# Antibody substitutions against a SiaC family protein

The target was a SiaC family regulatory phosphoprotein domain-containing protein from Ekhidna.

Target sequence: MSENEDVIPSVRFNPSTGLLKIEGRSAMRDVQDFYLPIIEQVKNTTVPTFIVEIKLEHFDTGTMKCLFLLMKELKEKQAMGAMIMVRWFSEAGDEDHRELGEDLESRSDLKFNYVSK

Starting antibody Fv, numbered sequentially along each chain: VH: QVQLQQSGPELVRPGASVKMSCKASGYALRMLYNHWVKQRPGQALEWIGMINTKTGKTTLNQKFRGKATLNVDKSSNTAYMQLSSLTSEDSAVYYCARLASNKAYWGQGTTLTVSS VL: DIQMTQSPASLSASVGETVTITCRASENIGELLTWYQQKQGKSPQLLVYNANFLAEGVPSRFSGSGSGTQFSLKINSLQPEDFGGYFCQHRNNDSLTFGGGTKLEVK

Predicted complex (target, then binder):
């Protein structure tokens, strides 16, 4: 059943540098099974600086909820004195994609840097 | 809202050592890393290093290895820096700082004068 | 090993003027750049973080911009309290690096 196939993004986290990259397309049924382990890795990492790059060309509502959980964890890191930089990538002129980043930013009480592709 | 309180000025002879302190209070207590910074009169700021206030692990600027030793006393919420083998080049104001992305807490500075 | 080159080193201006201070990084640092104000004999005060976000309580006449290797701090309509020192800072997990500073003096 080809239309039921999950689309899984590339996720790379370097706990020594605090760099987390999420790239590609994200549409999957068991979304928490994919993202919660990553969020737990971030929770268990203590470094002075976290850089989180979100370059998702397409993603579903389940992914958005998991991204919010990630942002809550990053907000806790900021409260503990970490430097947090969230980079939200979107295509130039893609206002709908930009608005999704702005919605997430508003709800997370973090500031995002918006990057045009 | 004084968050980092540093020890008073020091006047010392060449070749001696000095130990200065930085006591944290308020929101600064949440900050995991305590930084030390040197500023000679009219000069740029120079990073000495940092200490993780929970584990005591230090990271030093290579330039200050053998010169600076960083410590923390968790029971008193006080970070310490010792400078050794002092020369006139060590005369400066020394700041402690705790830094997050959207907030920065700096001590008032400790003036060190090394004179013969 | 990242170097921050700040210019100008000294700048004279009058109240009401607009000035721009620049900072260049020796390699791509994204938006990881902070601006501080330091008045003579005082501790640094945070102005701008992550290149373009104002810290709490900083007047809107201040703005930061840039990405990669080239960054600017702009001060619109200078006020008497804006004269003093300014410097940029980059931070990663291993070090802090400071620009050489800019002394902003009243003309």
């Amino acid at each position: 059943m080809s239309e039921n196939e999950d689309v899984i993004p590339s996720v790379r986290f370097n706990p020594s540098t605090g760099l987390l990259k999420i790239e590609g397309r994200s549409a999957m049924r068991d979304v928490q099974d994919f993202y919660l382990p990553i969020i737990e890795q971030v929770k268990n990492t203590t470094v002075p600086t976290f850089i989180v790059e979100i370059k998702l060309e397409h993603f579903d509502t389940g992914t958005m909820k998991c991204l919010f959980l990630l942002m809550k964890e990053l907000k806790e890191k900021q409260a503990m004195g970490a430097m947090i930089m969230v980079r939200w990538f979107s295509e130039a002129g893609d206002e709908d994609h930009r608005e999704l980043g702005e919605d997430l930013e508003s709800r997370s009480d973090l500031k995002f840097n918006y990057v045009s592709k | 809202q004084v968050q980092l309180q540093q020890s008073g000025p020091e006047l010392v002879r060449p070749g001696a050592s000095v130990k200065m302190s930085c006591k944290a209070s308020g929101y600064a207590l949440r900050m995991l890393y305590n930084h030390w910074v040197k500023q000679r009169p009219g000069q740029a700021l120079e990073w000495i290093g940092m200490i993780n206030t929970k584990t005591g692990k230090t990271t030093l600027n290579q330039k200050f290895r053998g010169k600076a030793t960083l410590n923390v006393d968790k029971s008193s919420n006080t970070a310490y820096m010792q400078l050794s083998s002092l020369t006139s080049e060590d005369s400066a104001v020394y700041y402690c700082a705790r830094l997050a992305s959207n907030k920065a807490y700096w001590g008032q500075g400790t003036t060190l004068t090394v004179s013969s | 090993d990242i170097q921050m080159t700040q210019s100008p080193a000294s700048l004279s201006a009058s109240v009401g003027e607009t000035v721009t201070i620049t900072c260049r990084a020796s390699e791509n640092i994204g938006e990881l750049l902070t601006w501080y104000q330091q008045k003579q004999g005082k501790s640094p005060q945070l102005l701008v973080y992550n290149a373009n976000f104002l810290a709490e309580g900083v007047p809107s006449r201040f703005s930061g911009s840039g990405s990669g290797t080239q960054f600017s701090l702009k001060i619109n309509s200078l006020q008497p309290e804006d004269f003093g020192g300014y410097f940029c800072q980059h931070r990663n997990n291993d070090s802090l690096t400071f620009g050489g500073g800019t002394k902003l003096e009243v003309k």

All the structures and binding effects here were computed, and it would take experiments to confirm them.

## CDR-H2 and the region around CDR-L2

We began with the starting antibody as the template and made heavy K54R, in CDR-H2, where the lysine had no stable contact with the target. For this variant, the predicted strength of binding persisted. The arginine only grazed target M80, while heavy Y33 gained a hydrogen bond to the backbone of target T46 and light N93 met target V47. Exchanging one positive side chain for another probably mattered little this far out, and we kept the template.

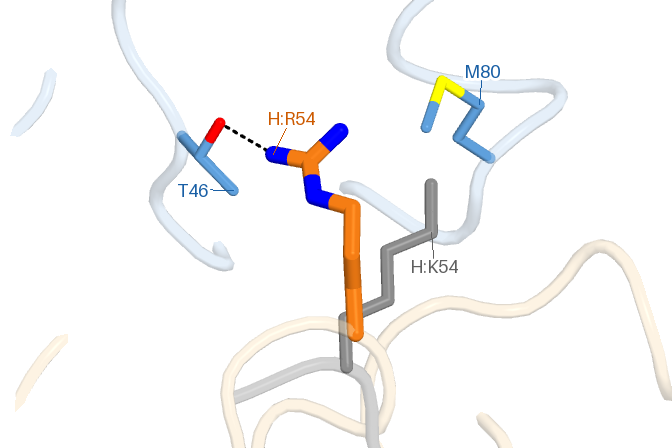
Heavy K54R near target T46 and M80, with the old side chain in gray, the new one in orange and target residues in blue. Dashes in these pictures mark polar contacts in a single prediction; some don't hold up in repeat predictions, and the text doesn't count them.

Next came light Y49D, at a framework tyrosine that brushed target K111. This substitution was expected to lower affinity for the target. The aspartate made only a glancing contact with target M83. Three hydrogen bonds disappeared, from heavy S101, light N50 and light R91, although heavy S101 found another on the backbone of target I84. The tyrosine may have been supporting the neighboring loops in a way a small, charged group could not.

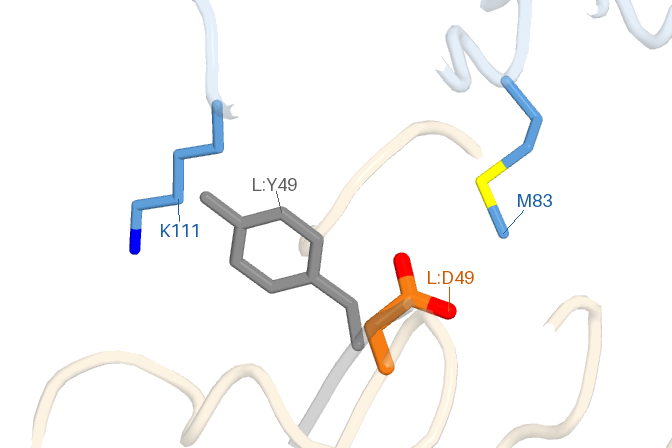
Light Y49D with target M83 and K111.

In CDR-L2, light F53N replaced a ring that lay against target K111 and F112. Predicted affinity afterward was essentially unchanged. The asparagine kept the contact with target K111 and gave up F112, which suggested that this aromatic contact contributed little. The phenylalanine stayed in the template.

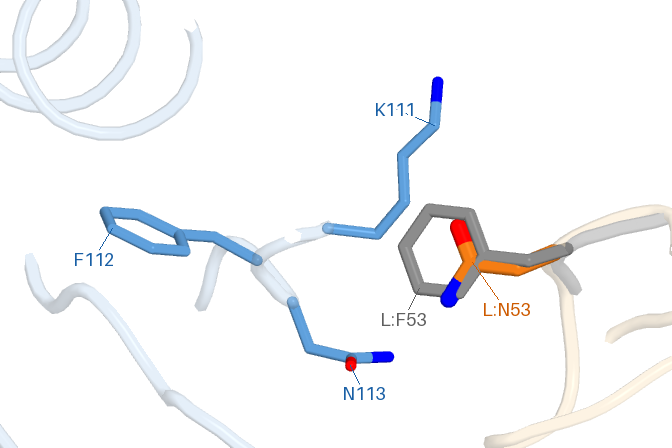
Light F53N with target K111, F112 and N113.

## The CDR3 loops and the nearby framework

Heavy A100D put an acid into CDR-H3, where the alanine rested against target G81. The prediction classed this design as affinity-neutral. The aspartate still touched target G81. Elsewhere, light N93 gained contacts with target S16 and V47, while heavy L32 lost its packing against target M80 and light R91 its hydrogen bond to target G81. There seemed to be room for an acid, but no net benefit.

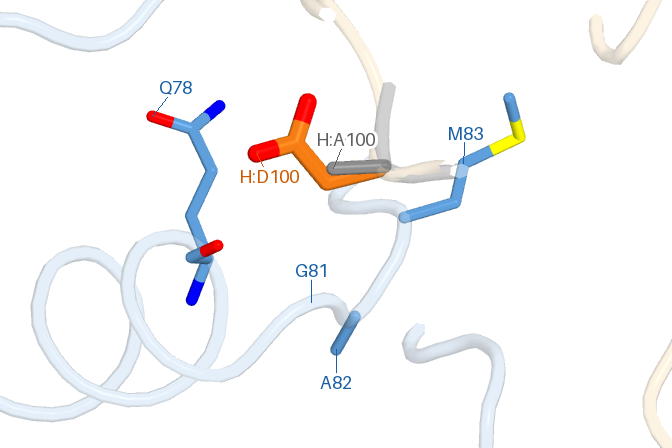
Heavy A100D with target Q78, G81, A82 and M83.

One position along, heavy S101L replaced a serine that hydrogen-bonded to target Q78 and sat against target M83. Relative to the template, it seemed in the model to strongly disfavor complex formation. No reliable pose emerged, so there were no new contacts to inspect. Leucine has no hydroxyl for that hydrogen bond, and its branched bulk probably did not fit the space.

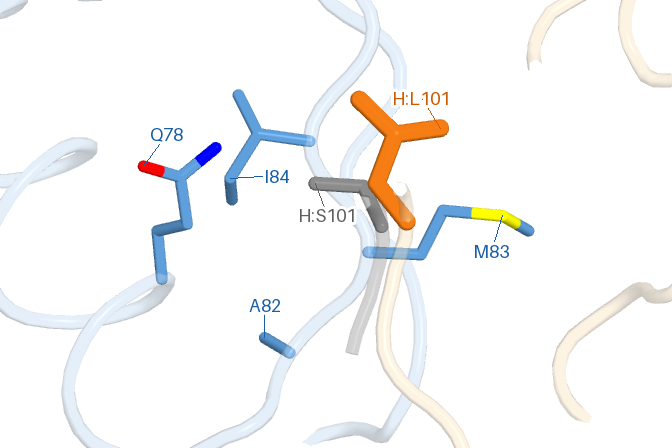
Heavy S101L with target Q78, A82, M83 and I84.

Light L96M changed a CDR-L3 leucine that had no lasting contact with the target. For this variant, the predicted strength of binding grew, and it became the template. The methionine did not engage the target either. Light N93 gained a hydrogen bond to the backbone of target S16 and contact with V47, while light R91 lost its bonds to the backbones of target P48 and G81. Similar shifts had accompanied the neutral heavy A100D, so the contacts did not explain the gain. The flexible methionine may have helped the loops settle.

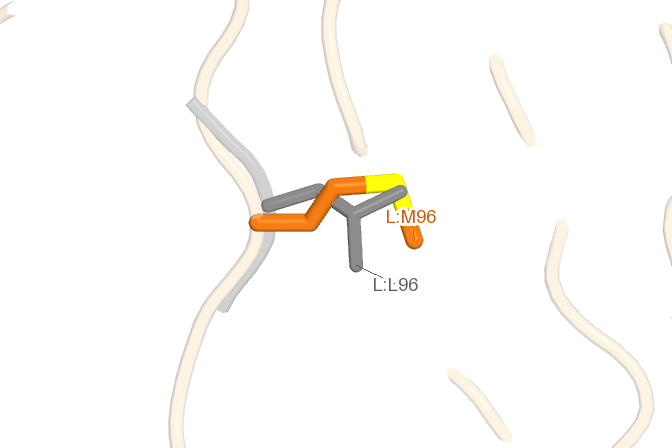
Light L96M, with no target residue close enough to be drawn.

We returned to the framework tyrosine that brushed target K111, this time with light Y49E. The substitution was expected to reduce affinity. The glutamate reached target M83, while heavy S101 lost that contact and traded its hydrogen bond to target Q78 for one to the backbone of I84. Heavy L32 also slipped off the side of target M80. Both acids had now rearranged heavy S101, suggesting that a negative charge in place of the ring disturbed this region.

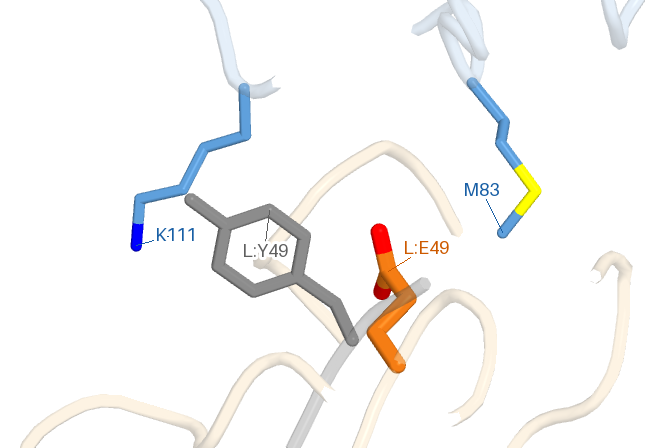
Light Y49E with target M83 and K111.

Back in CDR-H3, heavy N102S shortened an asparagine that leaned on target Q78. Computed affinity after the change was reduced. The serine made no persistent contact, and neighboring heavy S101 lost its hydrogen bonds to target Q78 and the backbone of A82, again turning to the backbone of I84. The asparagine probably helped hold this part of the loop in place.

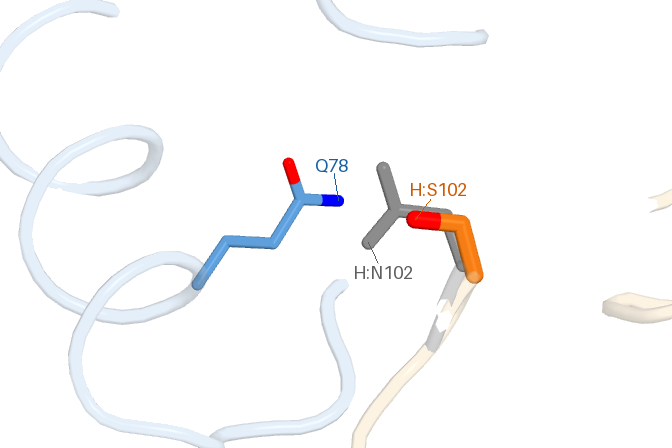
Heavy N102S with target Q78.

## The CDR1 loops and their neighbors

Light T34I, in CDR-L1, replaced a threonine that just reached target M83. The model classed the design as affinity-neutral. Isoleucine made fuller contact with the methionine, a reasonable pairing of nonpolar side chains, but apparently too small an addition to matter. We left the template alone.

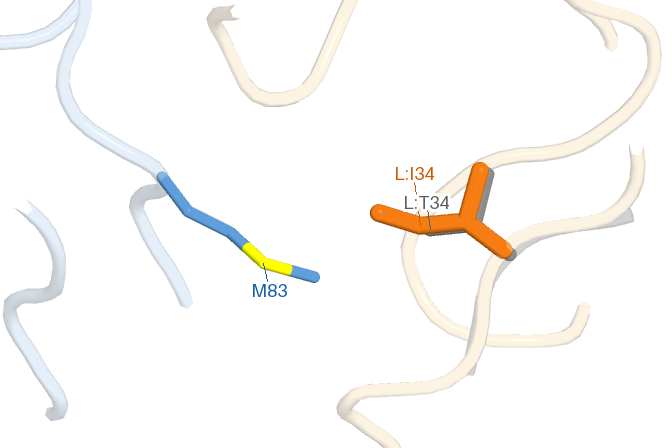
Light T34I with target M83.

Heavy R30T, in CDR-H1, removed an arginine that skimmed target A79 and M80. Relative to the template, it seemed to leave predicted complex formation unaffected. Threonine skimmed the same residues, so neither length nor positive charge appeared important at this edge.

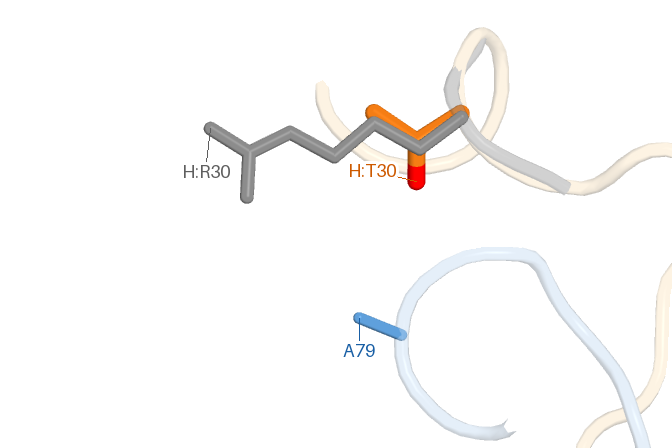
Heavy R30T with target A79.

Then came heavy Y33A. In this template, the CDR-H1 tyrosine lay across target T46, V47 and P48 and hydrogen-bonded to the backbone of T46. For the alanine variant, the predicted strength of binding shrank. Only the contact with target P48 survived at this position. Light L32 also lost touch with target T49, while heavy S101 gained a bond to the backbone of target I84. A methyl group presumably could not cover the loop as the ring and its hydroxyl had.

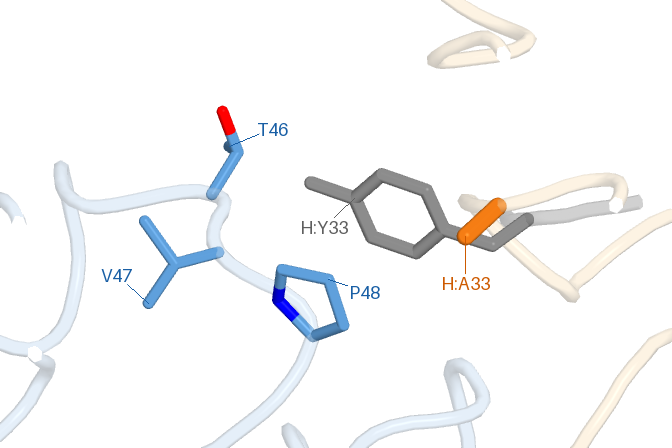
Heavy Y33A with target T46, V47 and P48.

Heavy Y33S put a small polar side chain in place of that same tyrosine over target T46 to P48. This was expected to lower affinity sharply, and the model could not place the antibody with confidence. Serine has a hydroxyl, but probably lacked the reach to use it as tyrosine did. It was also likely a poorer partner than alanine for the nonpolar ring of target P48.

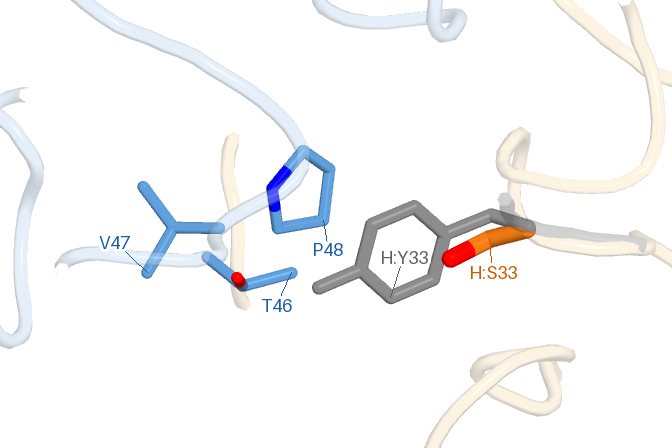
Heavy Y33S, laid onto the template's pose, with target T46, V47 and P48.

In CDR-L2, light N50D changed an asparagine that hydrogen-bonded to the backbone of target I84. Predicted affinity afterward was greatly reduced. The aspartate lay against target M85 without that bond. Heavy S101 lost its backbone bond to target A82, heavy N102 left target Q78, and light L32 left target T49. The two side chains are nearly the same shape, but an amide can donate a hydrogen bond to a backbone carbonyl and a carboxylate cannot. That difference, with the added charge, was the likely cause.

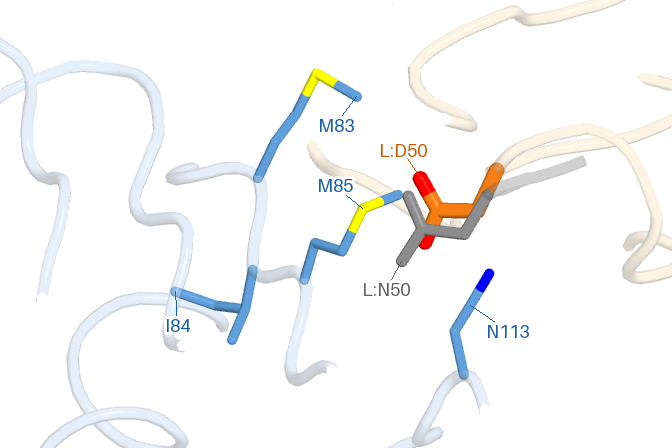
Light N50D with target M83, I84, M85 and N113.

Heavy N52H, in CDR-H2, replaced an asparagine in faint contact with target T46. This design came out as affinity-neutral in the prediction. Histidine touched the same residue just as lightly, suggesting that the position was too peripheral for the change to count.

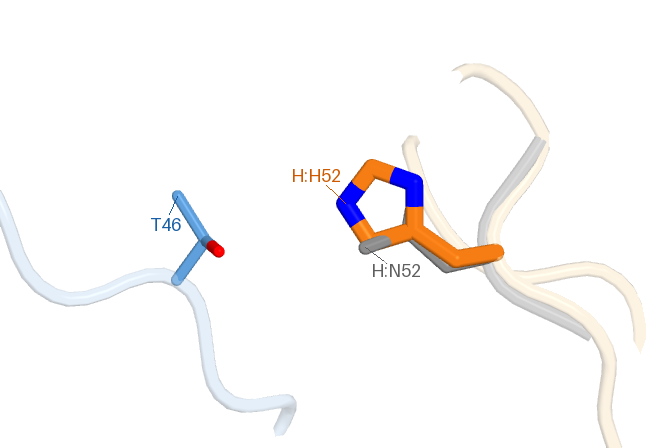
Heavy N52H with target T46.

Light L32E introduced a charge in CDR-L1, where the leucine nestled against target T49, I51, M83 and M85. Relative to the template, the modelled complex seemed to form about as readily. Glutamate lost target T49 but kept the three nonpolar partners. Its methylene groups may have supplied enough packing while the carboxylate stayed exposed to water. We retained the leucine.

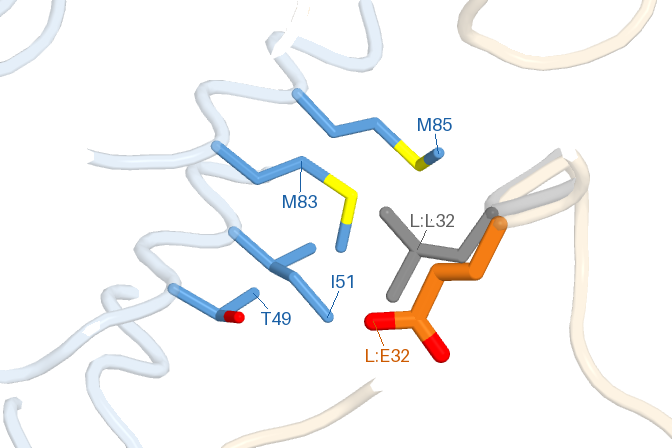
Light L32E with target T49, I51, M83 and M85.

With heavy Y33D, we put an acid in place of the tyrosine that covered target T46, V47 and P48. For this variant, the predicted strength of binding shrank drastically, and no dependable pose was found. Taken with alanine and serine, this suggested that losing the ring was costly, and that putting a short polar or charged group against this largely nonpolar patch cost still more.

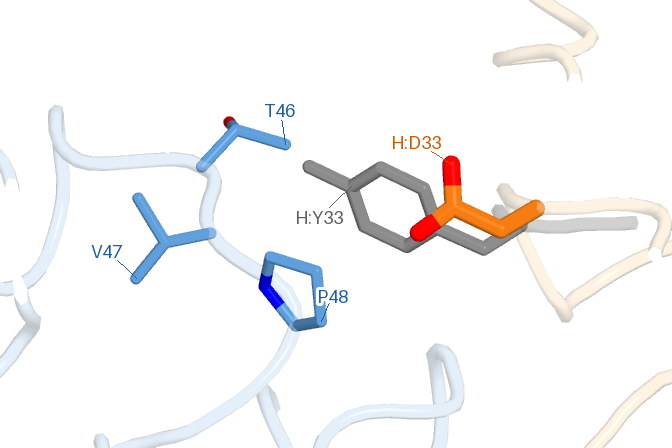
Heavy Y33D with target T46, V47 and P48.

## CDR-H3 and CDR-L1

Heavy A100S added a hydroxyl to the CDR-H3 alanine beside target G81. The substitution was expected to raise affinity, and this design, still carrying light L96M, became the template. Serine kept the contact with target G81 and added one with Q78, though no new hydrogen bond appeared. That extra contact may explain the gain, since the aspartate tried earlier had not made it and had been neutral.

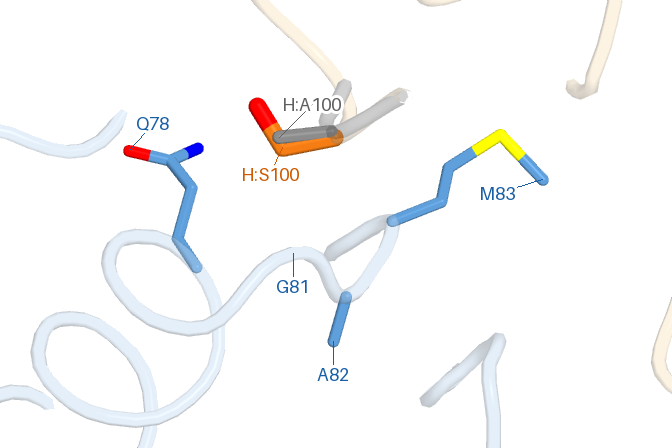
Heavy A100S with target Q78, G81, A82 and M83.

Light G30K placed a long side chain in CDR-L1, where the glycine had made no consistent contact. Computed affinity afterward was improved, and we carried the lysine forward. It lay along target I51, M85 and R87, even though this brought its positive charge near the arginine. The new packing by its hydrocarbon stem probably outweighed the repulsion, perhaps helped by neighboring light E31, which formed a salt bridge with target R87.

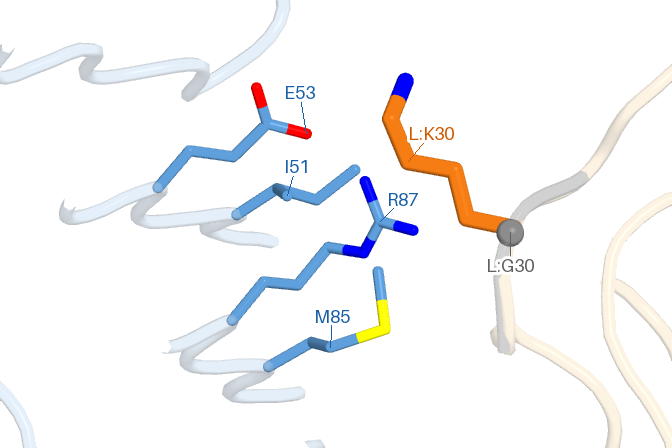
Light G30K with target I51, E53, M85 and R87.

## The whole interface

The best design overall combined heavy A100S with light G30K+L96M. It was predicted to bind far better than the starting antibody, with a confidently modelled interface.

Final sequence: VH: QVQLQQSGPELVRPGASVKMSCKASGYALRMLYNHWVKQRPGQALEWIGMINTKTGKTTLNQKFRGKATLNVDKSSNTAYMQLSSLTSEDSAVYYCARLSSNKAYWGQGTTLTVSS VL: DIQMTQSPASLSASVGETVTITCRASENIKELLTWYQQKQGKSPQLLVYNANFLAEGVPSRFSGSGSGTQFSLKINSLQPEDFGGYFCQHRNNDSMTFGGGTKLEVK

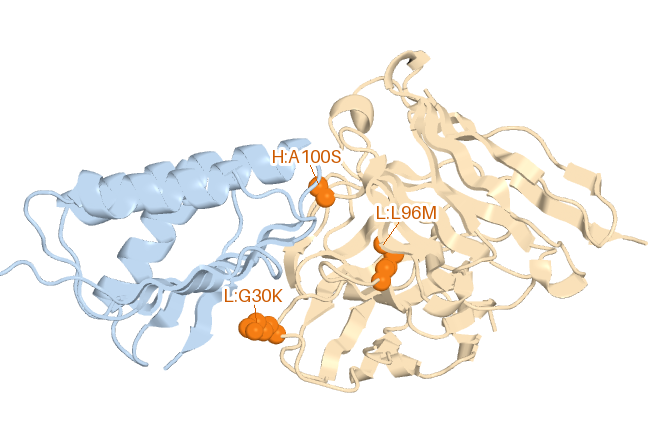
The final complex, with the target in pale blue, the antibody in pale orange and the side chains that differ from the start as orange spheres.

So what did this target want from a binder? The predictions favored tyrosine at heavy 33, covering target V47 and P48 and bonding to the backbone of T46. They favored small polar residues along target Q78 to M83, with serine at heavy 100 and 101, and asparagine beside them at heavy 102. They also favored an amide at light 50 for the backbone of target I84, and a long side chain at light 30 to cover target I51 and M85. Methionine at light 96 helped without a direct contact.

Heavy L32 and M50 and light E31, R91 and N93 also carried contacts, but their importance was never tested by substitution. Light 32, 34 and 53 and heavy 30, 52 and 54 each tolerated the one alternative tried, without benefit.

The predictions argued against small replacements for heavy Y33, especially polar ones, against leucine at heavy 101 or serine at heavy 102, and against acids at light 49 or 50. Acids were tolerated at heavy 100 and light 32, so the predicted cost of a charge depended on where it sat and what it replaced.